# Editing an antibody Fv against an ABM domain-containing protein

Target, an ABM domain-containing protein: MSFFVRARFEVPPRRRAEFEQLALALREQARDEPGTLTYRWFSAGQGSYTVIEQYTDPAAGVAHNQRAAALLERVAGCAELMAAEIYGSVDDRLRSWAAAQPQVTVLPEVPQD

Starting Fv, numbered sequentially along each chain: VH: EVQLVQSGAEVKKPGSSVKVSCKASGGTFRNYAFSWVRQAPGQGLEWMGGIFPIKGATNYAQKFQGRVTITADESTSTAYMELSSLRSEDTAVYYCARAKSPSSGFQIWGQGTLVTVSS VL: NFMLTQPHSVSESPGKTVTISCTRSSGSISNRFVYWYQQRPGSAPTTVIYRYDERPSGVPDRFSGSIDSSSNSASLTISGLKTEDEADYYCQSLNGKTGYKVFGGGTKLTVL

Structure prediction before any mutation:
Amino acid sequence: MSFFVRARFEVPPRRRAEFEQLALALREQARDEPGTLTYRWFSAGQGSYTVIEQYTDPAAGVAHNQRAAALLERVAGCAELMAAEIYGSVDDRLRSWAAAQPQVTVLPEVPQD
Amino acid sequence: EVQLVQSGAEVKKPGSSVKVSCKASGGTFRNYAFSWVRQAPGQGLEWMGGIFPIKGATNYAQKFQGRVTITADESTSTAYMELSSLRSEDTAVYYCARAKSPSSGFQIWGQGTLVTVSS
Amino acid sequence: NFMLTQPHSVSESPGKTVTISCTRSSGSISNRFVYWYQQRPGSAPTTVIYRYDERPSGVPDRFSGSIDSSSNSASLTISGLKTEDEADYYCQSLNGKTGYKVFGGGTKLTVL
């Protein structure tokens, strides 16, 4: 049951080089994570960036965030999270966190039998 | 030119409710986050909560949970804040403010709406 | 949860420079952007510093923002003070766990 994240960030002009270094560091770290299937950054120009993440399951996403905590904290210090979508099933901790973040949406998978 | 224009001053009795409006001109309304910030006489700014209309999501400060309702009408580009069970300490100027997202700081402020709660 | 602490008041003469501090009580000042708002008497606030140190269009370049990790604070600096700078100034940051906007207590700047 794949678990997906799409997130969009806006970054001040003076901080874009720093942000891109952090984004590349996150991508490099993700290459060594067995539960992280995709971790790719895209630029829309003018300091707008999107990350596309795919995990084998929600626990893999949590493991990534725990391992990457220091890098993600630095990202939060130089970028504004404008929107995020979380696709799939989430546990109660992530649901509570997402509920406090109006820019974050949880999209459950269409039910399967 | 983007402006936030709020409804006029109100005088209310304790126990009643007030609903303040904030009409946005310019730009796409539903793609911005709107917050309500109040200021009691001689006091600082206090965040009450906000709405992100494109997601239909709200977030309320714990102090106001259960008494505040924030809504948006995309067809009129208007955000609303309703505060119920009014008391004298709710006397304040109520500001709406716009941000690019719920995590962003404010770029545009409304002119403020004085709400006076008195017997 | 954290608080932002500002001095209650500061004063300085026209033409001089003033710095208003905004100290974060827990967690690093570097964890979330700080914004600064100016509120002249009887008026609505306006944004004078965005995302630590960015000036919105129309804000004079004598307004600047900075942070200092060693004191865990953000600062608003106003150089070449003018009488029209007499106002209340508020810092604000985001609580990343709750999504709440946290304001400092405000600083009254008097230009004498």
């Amino acid at each position: 049951m794949s678990f997906f994240v799409r997130a969009r960030f806006e970054v001040p002009p003076r901080r874009r080089a720093e942000f891109e270094q952090l984004a590349l560091a996150l991508r490099e770290q993700a290459r060594d994570e067995p539960g992280t299937l995709t971790y790719r950054w895209f630029s829309a120009g003018q300091g707008s960036y999107t990350v596309i993440e795919q995990y084998t399951d929600p626990a893999a996403g949590v493991a990534h965030n725990q391992r990457a905590a220091a890098l993600l904290e630095r990202v939060a210090g130089c970028a504004e999270l404008m929107a995020a979508e979380i696709y799939g099933s989430v546990d109660d901790r992530l649901r509570s966190w997402a509920a406090a973040q109006p820019q974050v949406t949880v999209l459950p998978e269409v039910p399967q039998d | 030119e983007v402006q936030l224009v709020q409804s006029g001053a109100e005088v209310k009795k304790p126990g009643s409710s007030v609903k303040v409006s904030c009409k946005a001109s310019g730009g796409t309304f539903r793609n911005y986050a709107f917050s309500w910030v109040r200021q009691a006489p001689g006091q600082g700014l206090e965040w009450m909560g906000g709405i992100f209309p494109i997601k239909g999501a709200t977030n309320y400060a714990q102090k106001f949970q259960g008494r505040v309702t924030i809504t948006a009408d995309e067809s009129t580009s208007t955000a609303y804040m309703e505060l119920s069970s009014l008391r004298s300490e709710d006397t304040a100027v109520y500001y709406c403010a716009r941000a690019k997202s719920p995590s962003s700081g404010f770029q545009i402020w409304g002119q403020g709406t004085l709400v006076t709660v008195s017997s | 949860n954290f608080m932002l602490t500002q001095p209650h008041s500061v004063s300085e003469s026209p033409g001089k420079t003033v710095t208003i501090s905004c100290t974060r009580s827990s967690g690093s000042i570097s964890n979330r952007f700080v914004y600064w708002y100016q509120q002249r008497p009887g008026s609505a606030p306006t944004t004078v510093i965005y995302r630590y140190d960015e000036r919105p269009s129309g804000v004079p370049d004598r307004f600047s923002g900075s942070i200092d990790s060693s004191s865990n604070s953000a600062s608003l600096t106003i150089s070449g003070l003018k009488t029209e700078d007499e106002a209340d100034y508020y810092c604000q940051s985001l609580n990343g766990k709750t999504g709440y906007k946290v304001f400092g207590g405000g600083t009254k700047l008097t230009v004498l």

Every structure and outcome here is predicted, and none rests on a binding measurement.

## Heavy p.Pro102Gly

Q: What happens when heavy Pro102 in CDR-H3 becomes glycine?

A: The candidate ranks far lower than the starting design and is dropped. The proline rests against target Pro102 and Gln103, whereas the glycine version cannot be placed reliably. Removing the ring probably costs both contact surface and loop rigidity.

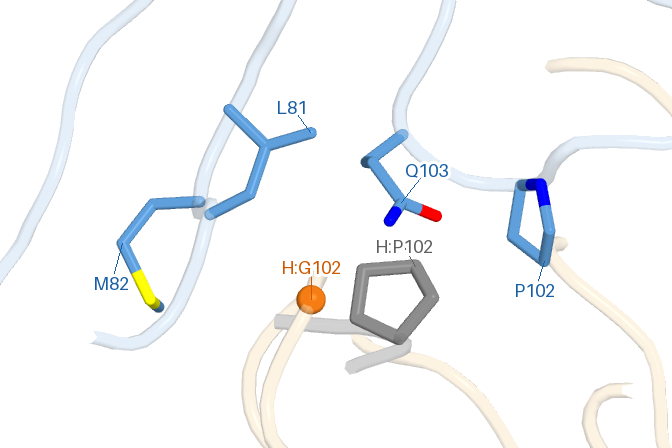
Heavy p.Pro102Gly near target Pro102 and Gln103, with the old side chain gray, the new one orange and target residues blue. Each close-up shows one of several predicted models, with close polar atoms joined by dashes; only those that persist from model to model count as bonds in the text.

## Light p.Gly99Tyr

Q: How does tyrosine fare in place of light Gly99 in CDR-L3?

A: The edit is computed to be favorable and is carried forward. Glycine has no consistent target contact, while tyrosine lies against target Gln101, Pro102 and Gln103 and hydrogen-bonds to both glutamines. A ring with a polar tip seems to suit this loop, although heavy Phe52 loses its contact with target Pro102.

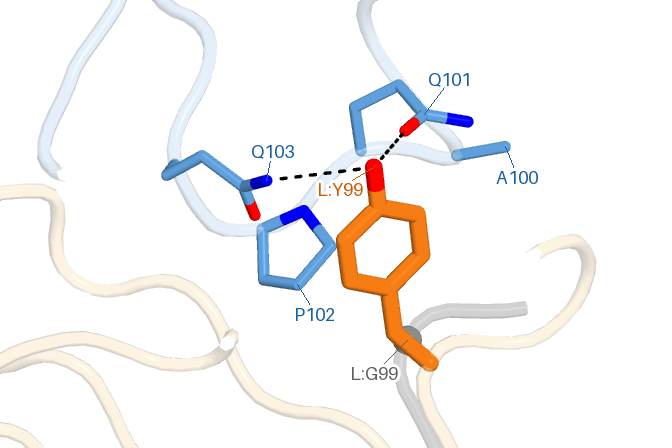
Light p.Gly99Tyr beside target Gln101, Pro102 and Gln103.

## Light p.Arg32Tyr

Q: What follows from exchanging light Arg32 in CDR-L1 for tyrosine?

A: The exchange is predicted to be severely damaging, so arginine stays. It only grazes target Ala76 and Gly77, yet with tyrosine no dependable bound arrangement emerges. Such faint contacts do not explain so large an effect.

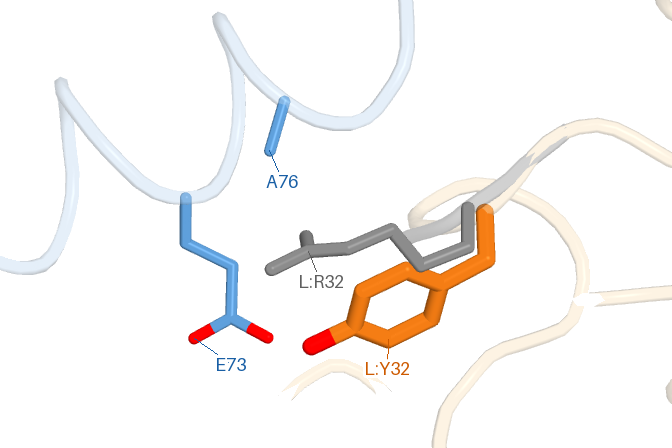
Light p.Arg32Tyr near target Glu73 and Ala76.

## Light p.Ser30Gly

Q: What is the effect of trimming light Ser30 in CDR-L1 to glycine?

A: The candidate ranks about level with the best design so far and is not adopted. Either residue merely brushes target Gly77, suggesting that the serine hydroxyl adds little to the interface.

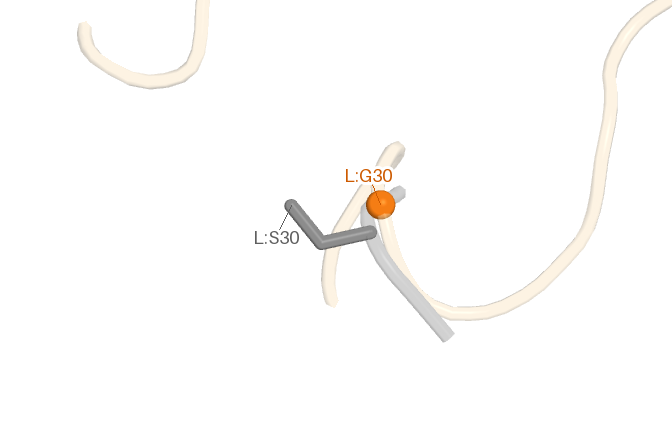
Light p.Ser30Gly, with no target residue close enough to be drawn.

## Heavy p.Lys55Asn

Q: How does asparagine compare with heavy Lys55 in CDR-H2?

A: It ranks higher and joins the best design so far. Lysine sits against target Thr105 and hydrogen-bonds to it. Asparagine preserves these interactions and adds hydrogen bonds to the backbone of target Pro102 and Val104. Its short amide, both a donor and an acceptor, appears well matched to this exposed backbone.

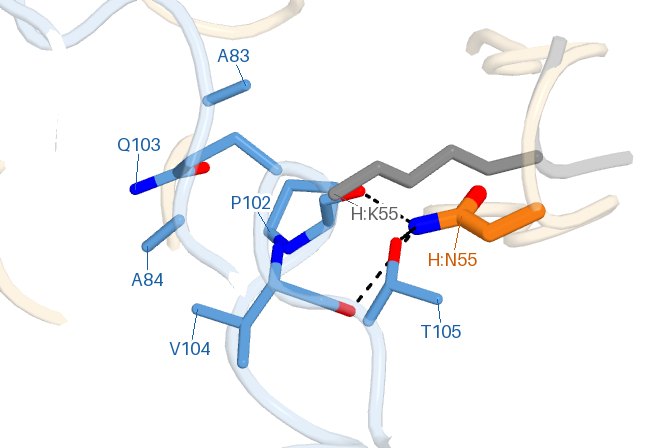
Heavy p.Lys55Asn beside target Pro102, Val104 and Thr105.

## Light p.Asn31Asp

Q: What does a negative charge do at light Asn31 in CDR-L1?

A: The edit to aspartate is computed to be roughly neutral and is not kept. Asparagine contacts and hydrogen-bonds to target Glu73, and its backbone bonds to that of target Gly77. Aspartate only skims target Ala76 and Gly77, perhaps repelled by the glutamate. A new salt bridge between light Arg32 and target Glu73 may offset the loss.

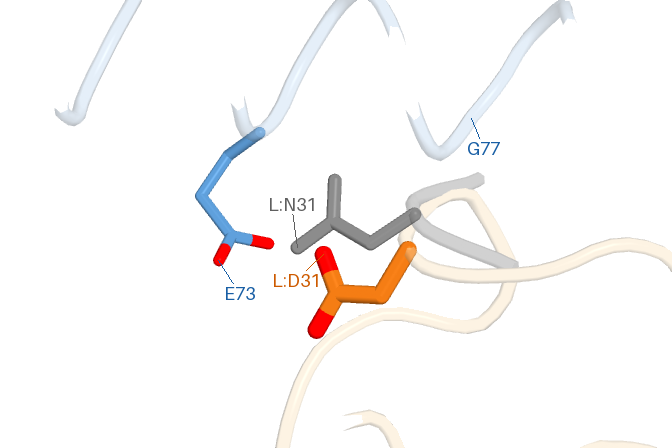
Light p.Asn31Asp near target Glu73 and Gly77.

## Light p.Arg51Gly

Q: How does the design respond to glycine at light Arg51 in CDR-L2?

A: It ranks lower, so arginine remains. Arginine lies against target Pro12 and Glu80 and forms a salt bridge with the latter, while glycine scarcely reaches target Pro12. Elsewhere, light Asp53 gains a backbone hydrogen bond to target Arg14, and heavy Lys100 loses contact with target Met82. The lost charge pairing and packing probably outweigh the gain.

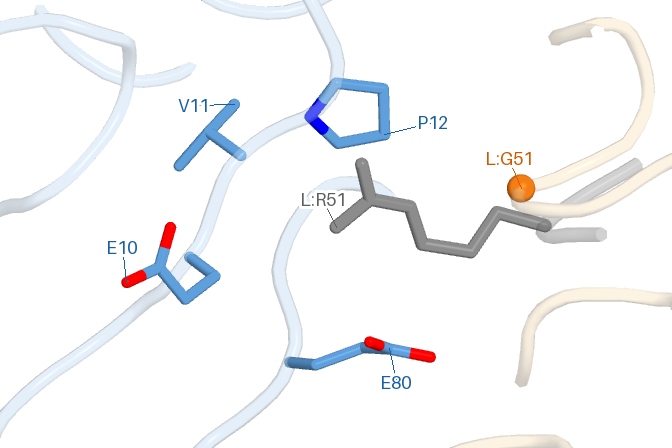
Light p.Arg51Gly near target Pro12 and Glu80.

## Light p.Phe33Val

Q: What comes of replacing light Phe33 in CDR-L1 with valine?

A: The result is computed to be strongly unfavorable, and the edit is dropped. The ring spans target Pro12, Cys78, Ala79 and Glu80, of which valine reaches only Glu80. Heavy Lys100 gains a salt bridge to target Glu10, and light Tyr35 and Arg51 settle against target Glu80 and Glu10, respectively. These additions apparently cannot replace the broad aromatic face.

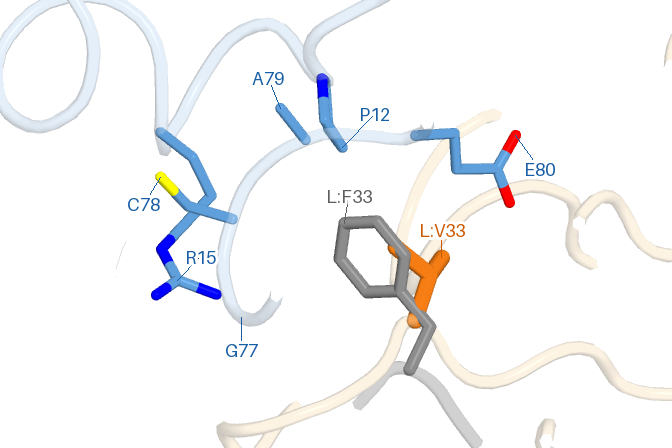
Light p.Phe33Val facing target Pro12, Cys78, Ala79 and Glu80.

## Light p.Tyr50Pro and light p.Tyr99Arg

Q: What if light Tyr50 in the framework becomes proline while light Tyr99 in CDR-L3 becomes arginine?

A: This candidate ranks far lower, and both tyrosines stay. Light Tyr50 contacts target Glu80, and light Tyr99 engages target Gln101 through Gln103. After the edits, the binder's placement is uncertain. Proline may distort the framework and arginine may fit the target loop poorly, but their effects cannot be separated.

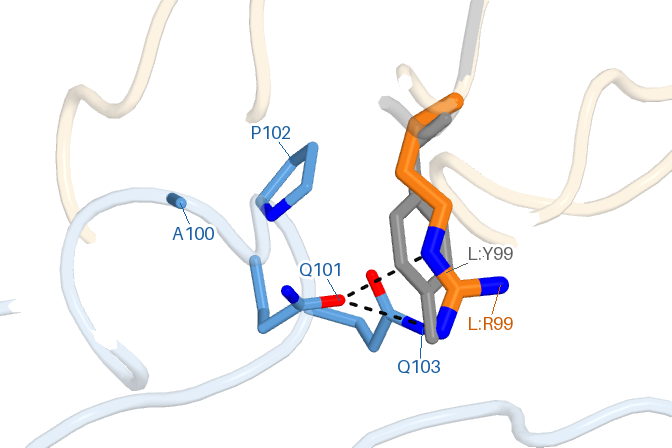
Light p.Tyr99Arg beside target Gln101, Pro102 and Gln103.

## Heavy p.Ser103Asp and light p.Tyr100Thr

Q: How do aspartate at heavy Ser103 in CDR-H3 and threonine at light Tyr100 in CDR-L3 fare together?

A: The pair is predicted to be tolerated, with no clear gain, and is not carried forward. Aspartate retains serine's hydrogen bond to the backbone of target Leu81 and also leans on that residue. Neither residue at light position 100 touches the target consistently, so the interface appears largely preserved.

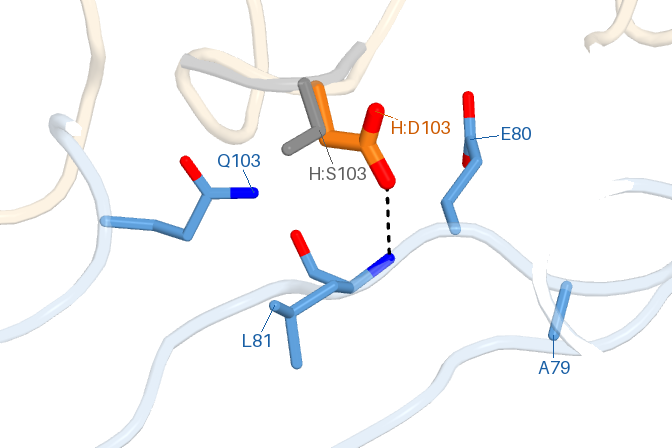
Heavy p.Ser103Asp near target Glu80, Leu81 and Gln103.

## Heavy p.Ser104Thr and heavy p.Phe106Glu

Q: What happens in CDR-H3 when heavy Ser104 becomes threonine and heavy Phe106 becomes glutamate?

A: Together they are computed to be highly unfavorable, and neither is kept. The serine hydrogen-bonds to target Glu80, while the phenylalanine has no lasting target contact. The edited Fv yields no trustworthy complex. Threonine's methyl might crowd the site, or glutamate might disturb hydrophobic packing beneath the loop, but neither edit is tested alone.

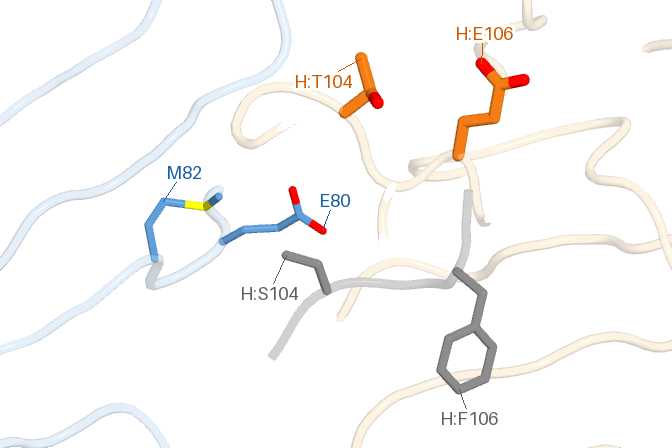
Heavy p.Ser104Thr and p.Phe106Glu, laid onto the earlier design's pose, near target Glu80 and Met82.

## Light p.Phe33Arg

Q: How does arginine perform in place of light Phe33 in CDR-L1?

A: It ranks far below the best design so far and is discarded. Phenylalanine covers target Pro12 and Cys78 through Glu80, whereas arginine leaves the binding geometry unresolved. Taken with the valine result, this suggests that the patch prefers a broad nonpolar ring, with neither length nor hydrophobicity sufficient alone.

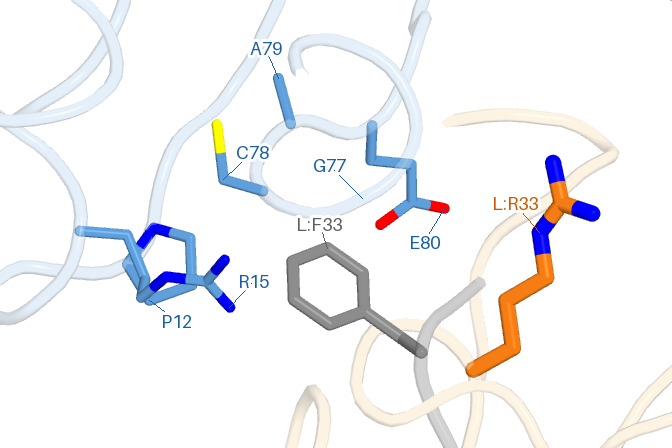
Light p.Phe33Arg near target Pro12, Arg15, Cys78 and Glu80.

## Heavy p.Ser103Trp and light p.Asn31Ser

Q: What results from tryptophan at heavy Ser103 in CDR-H3 combined with serine at light Asn31 in CDR-L1?

A: The combination is predicted to be advantageous, and both edits are kept. Heavy Ser103 hydrogen-bonds to the backbone of target Leu81. Tryptophan instead bonds to the backbone of target Pro102 and spreads across target Leu81, Met82, Ala83, Ala84, Gln103 and Val104. Light Ser31 loses asparagine's hydrogen bond to target Glu73 but still touches it and keeps the backbone bond to target Gly77.

Nearby, heavy Asn55 shifts a hydrogen bond from the backbone of target Pro102 to that of Gln103 and stops packing against target Thr105. Heavy Ala57 gains packing and a backbone hydrogen bond with target Gln103, which heavy Phe52 no longer contacts. The indole's coverage of a largely nonpolar surface plausibly drives the gain, though neither edit is isolated.

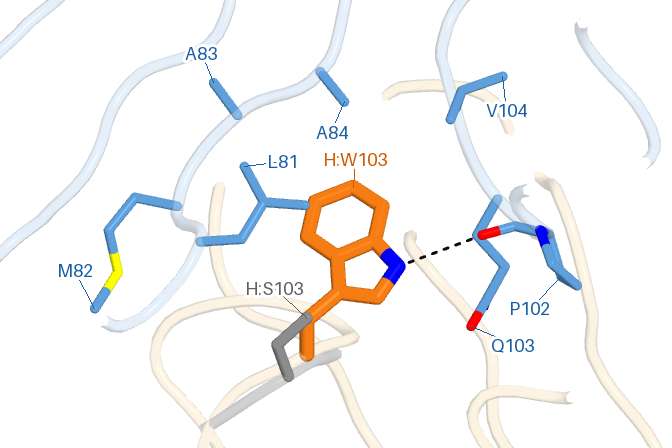
Heavy p.Ser103Trp among target Leu81 through Ala84 and Pro102 through Val104.

## Heavy p.Ser101Asp

Q: What is the effect of aspartate at heavy Ser101 in CDR-H3?

A: The edit is predicted to be very damaging, so serine stays. Serine hydrogen-bonds to the backbone of target Leu81 and nestles against target Met82, while the aspartate candidate cannot be positioned with confidence. A larger, charged group that cannot donate a hydrogen bond may be hard to bury here.

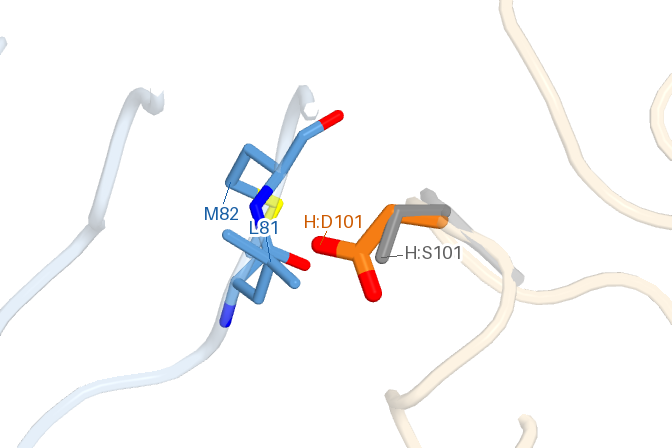
Heavy p.Ser101Asp, laid onto the earlier design's pose, near target Leu81 and Met82.

## The resulting design

The best design overall ranks far higher than the start and has a confidently predicted interface. It carries heavy p.Lys55Asn and p.Ser103Trp with light p.Asn31Ser and p.Gly99Tyr.

Its sequence: VH: EVQLVQSGAEVKKPGSSVKVSCKASGGTFRNYAFSWVRQAPGQGLEWMGGIFPINGATNYAQKFQGRVTITADESTSTAYMELSSLRSEDTAVYYCARAKSPWSGFQIWGQGTLVTVSS VL: NFMLTQPHSVSESPGKTVTISCTRSSGSISSRFVYWYQQRPGSAPTTVIYRYDERPSGVPDRFSGSIDSSSNSASLTISGLKTEDEADYYCQSLNGKTYYKVFGGGTKLTVL

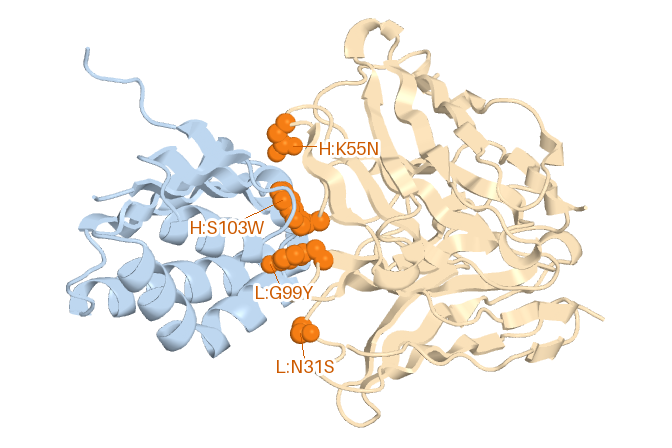
The whole final complex, with the target pale blue, the binder pale orange and side chains that differ from the start as orange spheres.

## What this target wants from a binder

The predictions favor aromatic side chains at light Phe33, over target Pro12 and Gly77 through Glu80, and at light Tyr99, against target Gln101 and Pro102. Heavy Trp103, favored in combination with light Ser31, bridges target Leu81 through Ala84 and the segment around target Gln103.

Among polar contacts, they favor a short amide at heavy position 55 for the target backbone and Thr105, a small hydroxyl at heavy position 101 for the backbone of target Leu81, and arginine at light position 51 opposite target Glu80. Light positions 30 and 31 appear more forgiving.

The predictions argue against glycine at heavy position 102 or light position 51, aspartate at heavy position 101, tyrosine at light position 32, and valine or arginine at light position 33. They also disfavor light p.Tyr50Pro with p.Tyr99Arg, and heavy p.Ser104Thr with p.Phe106Glu, each judged only as a pair.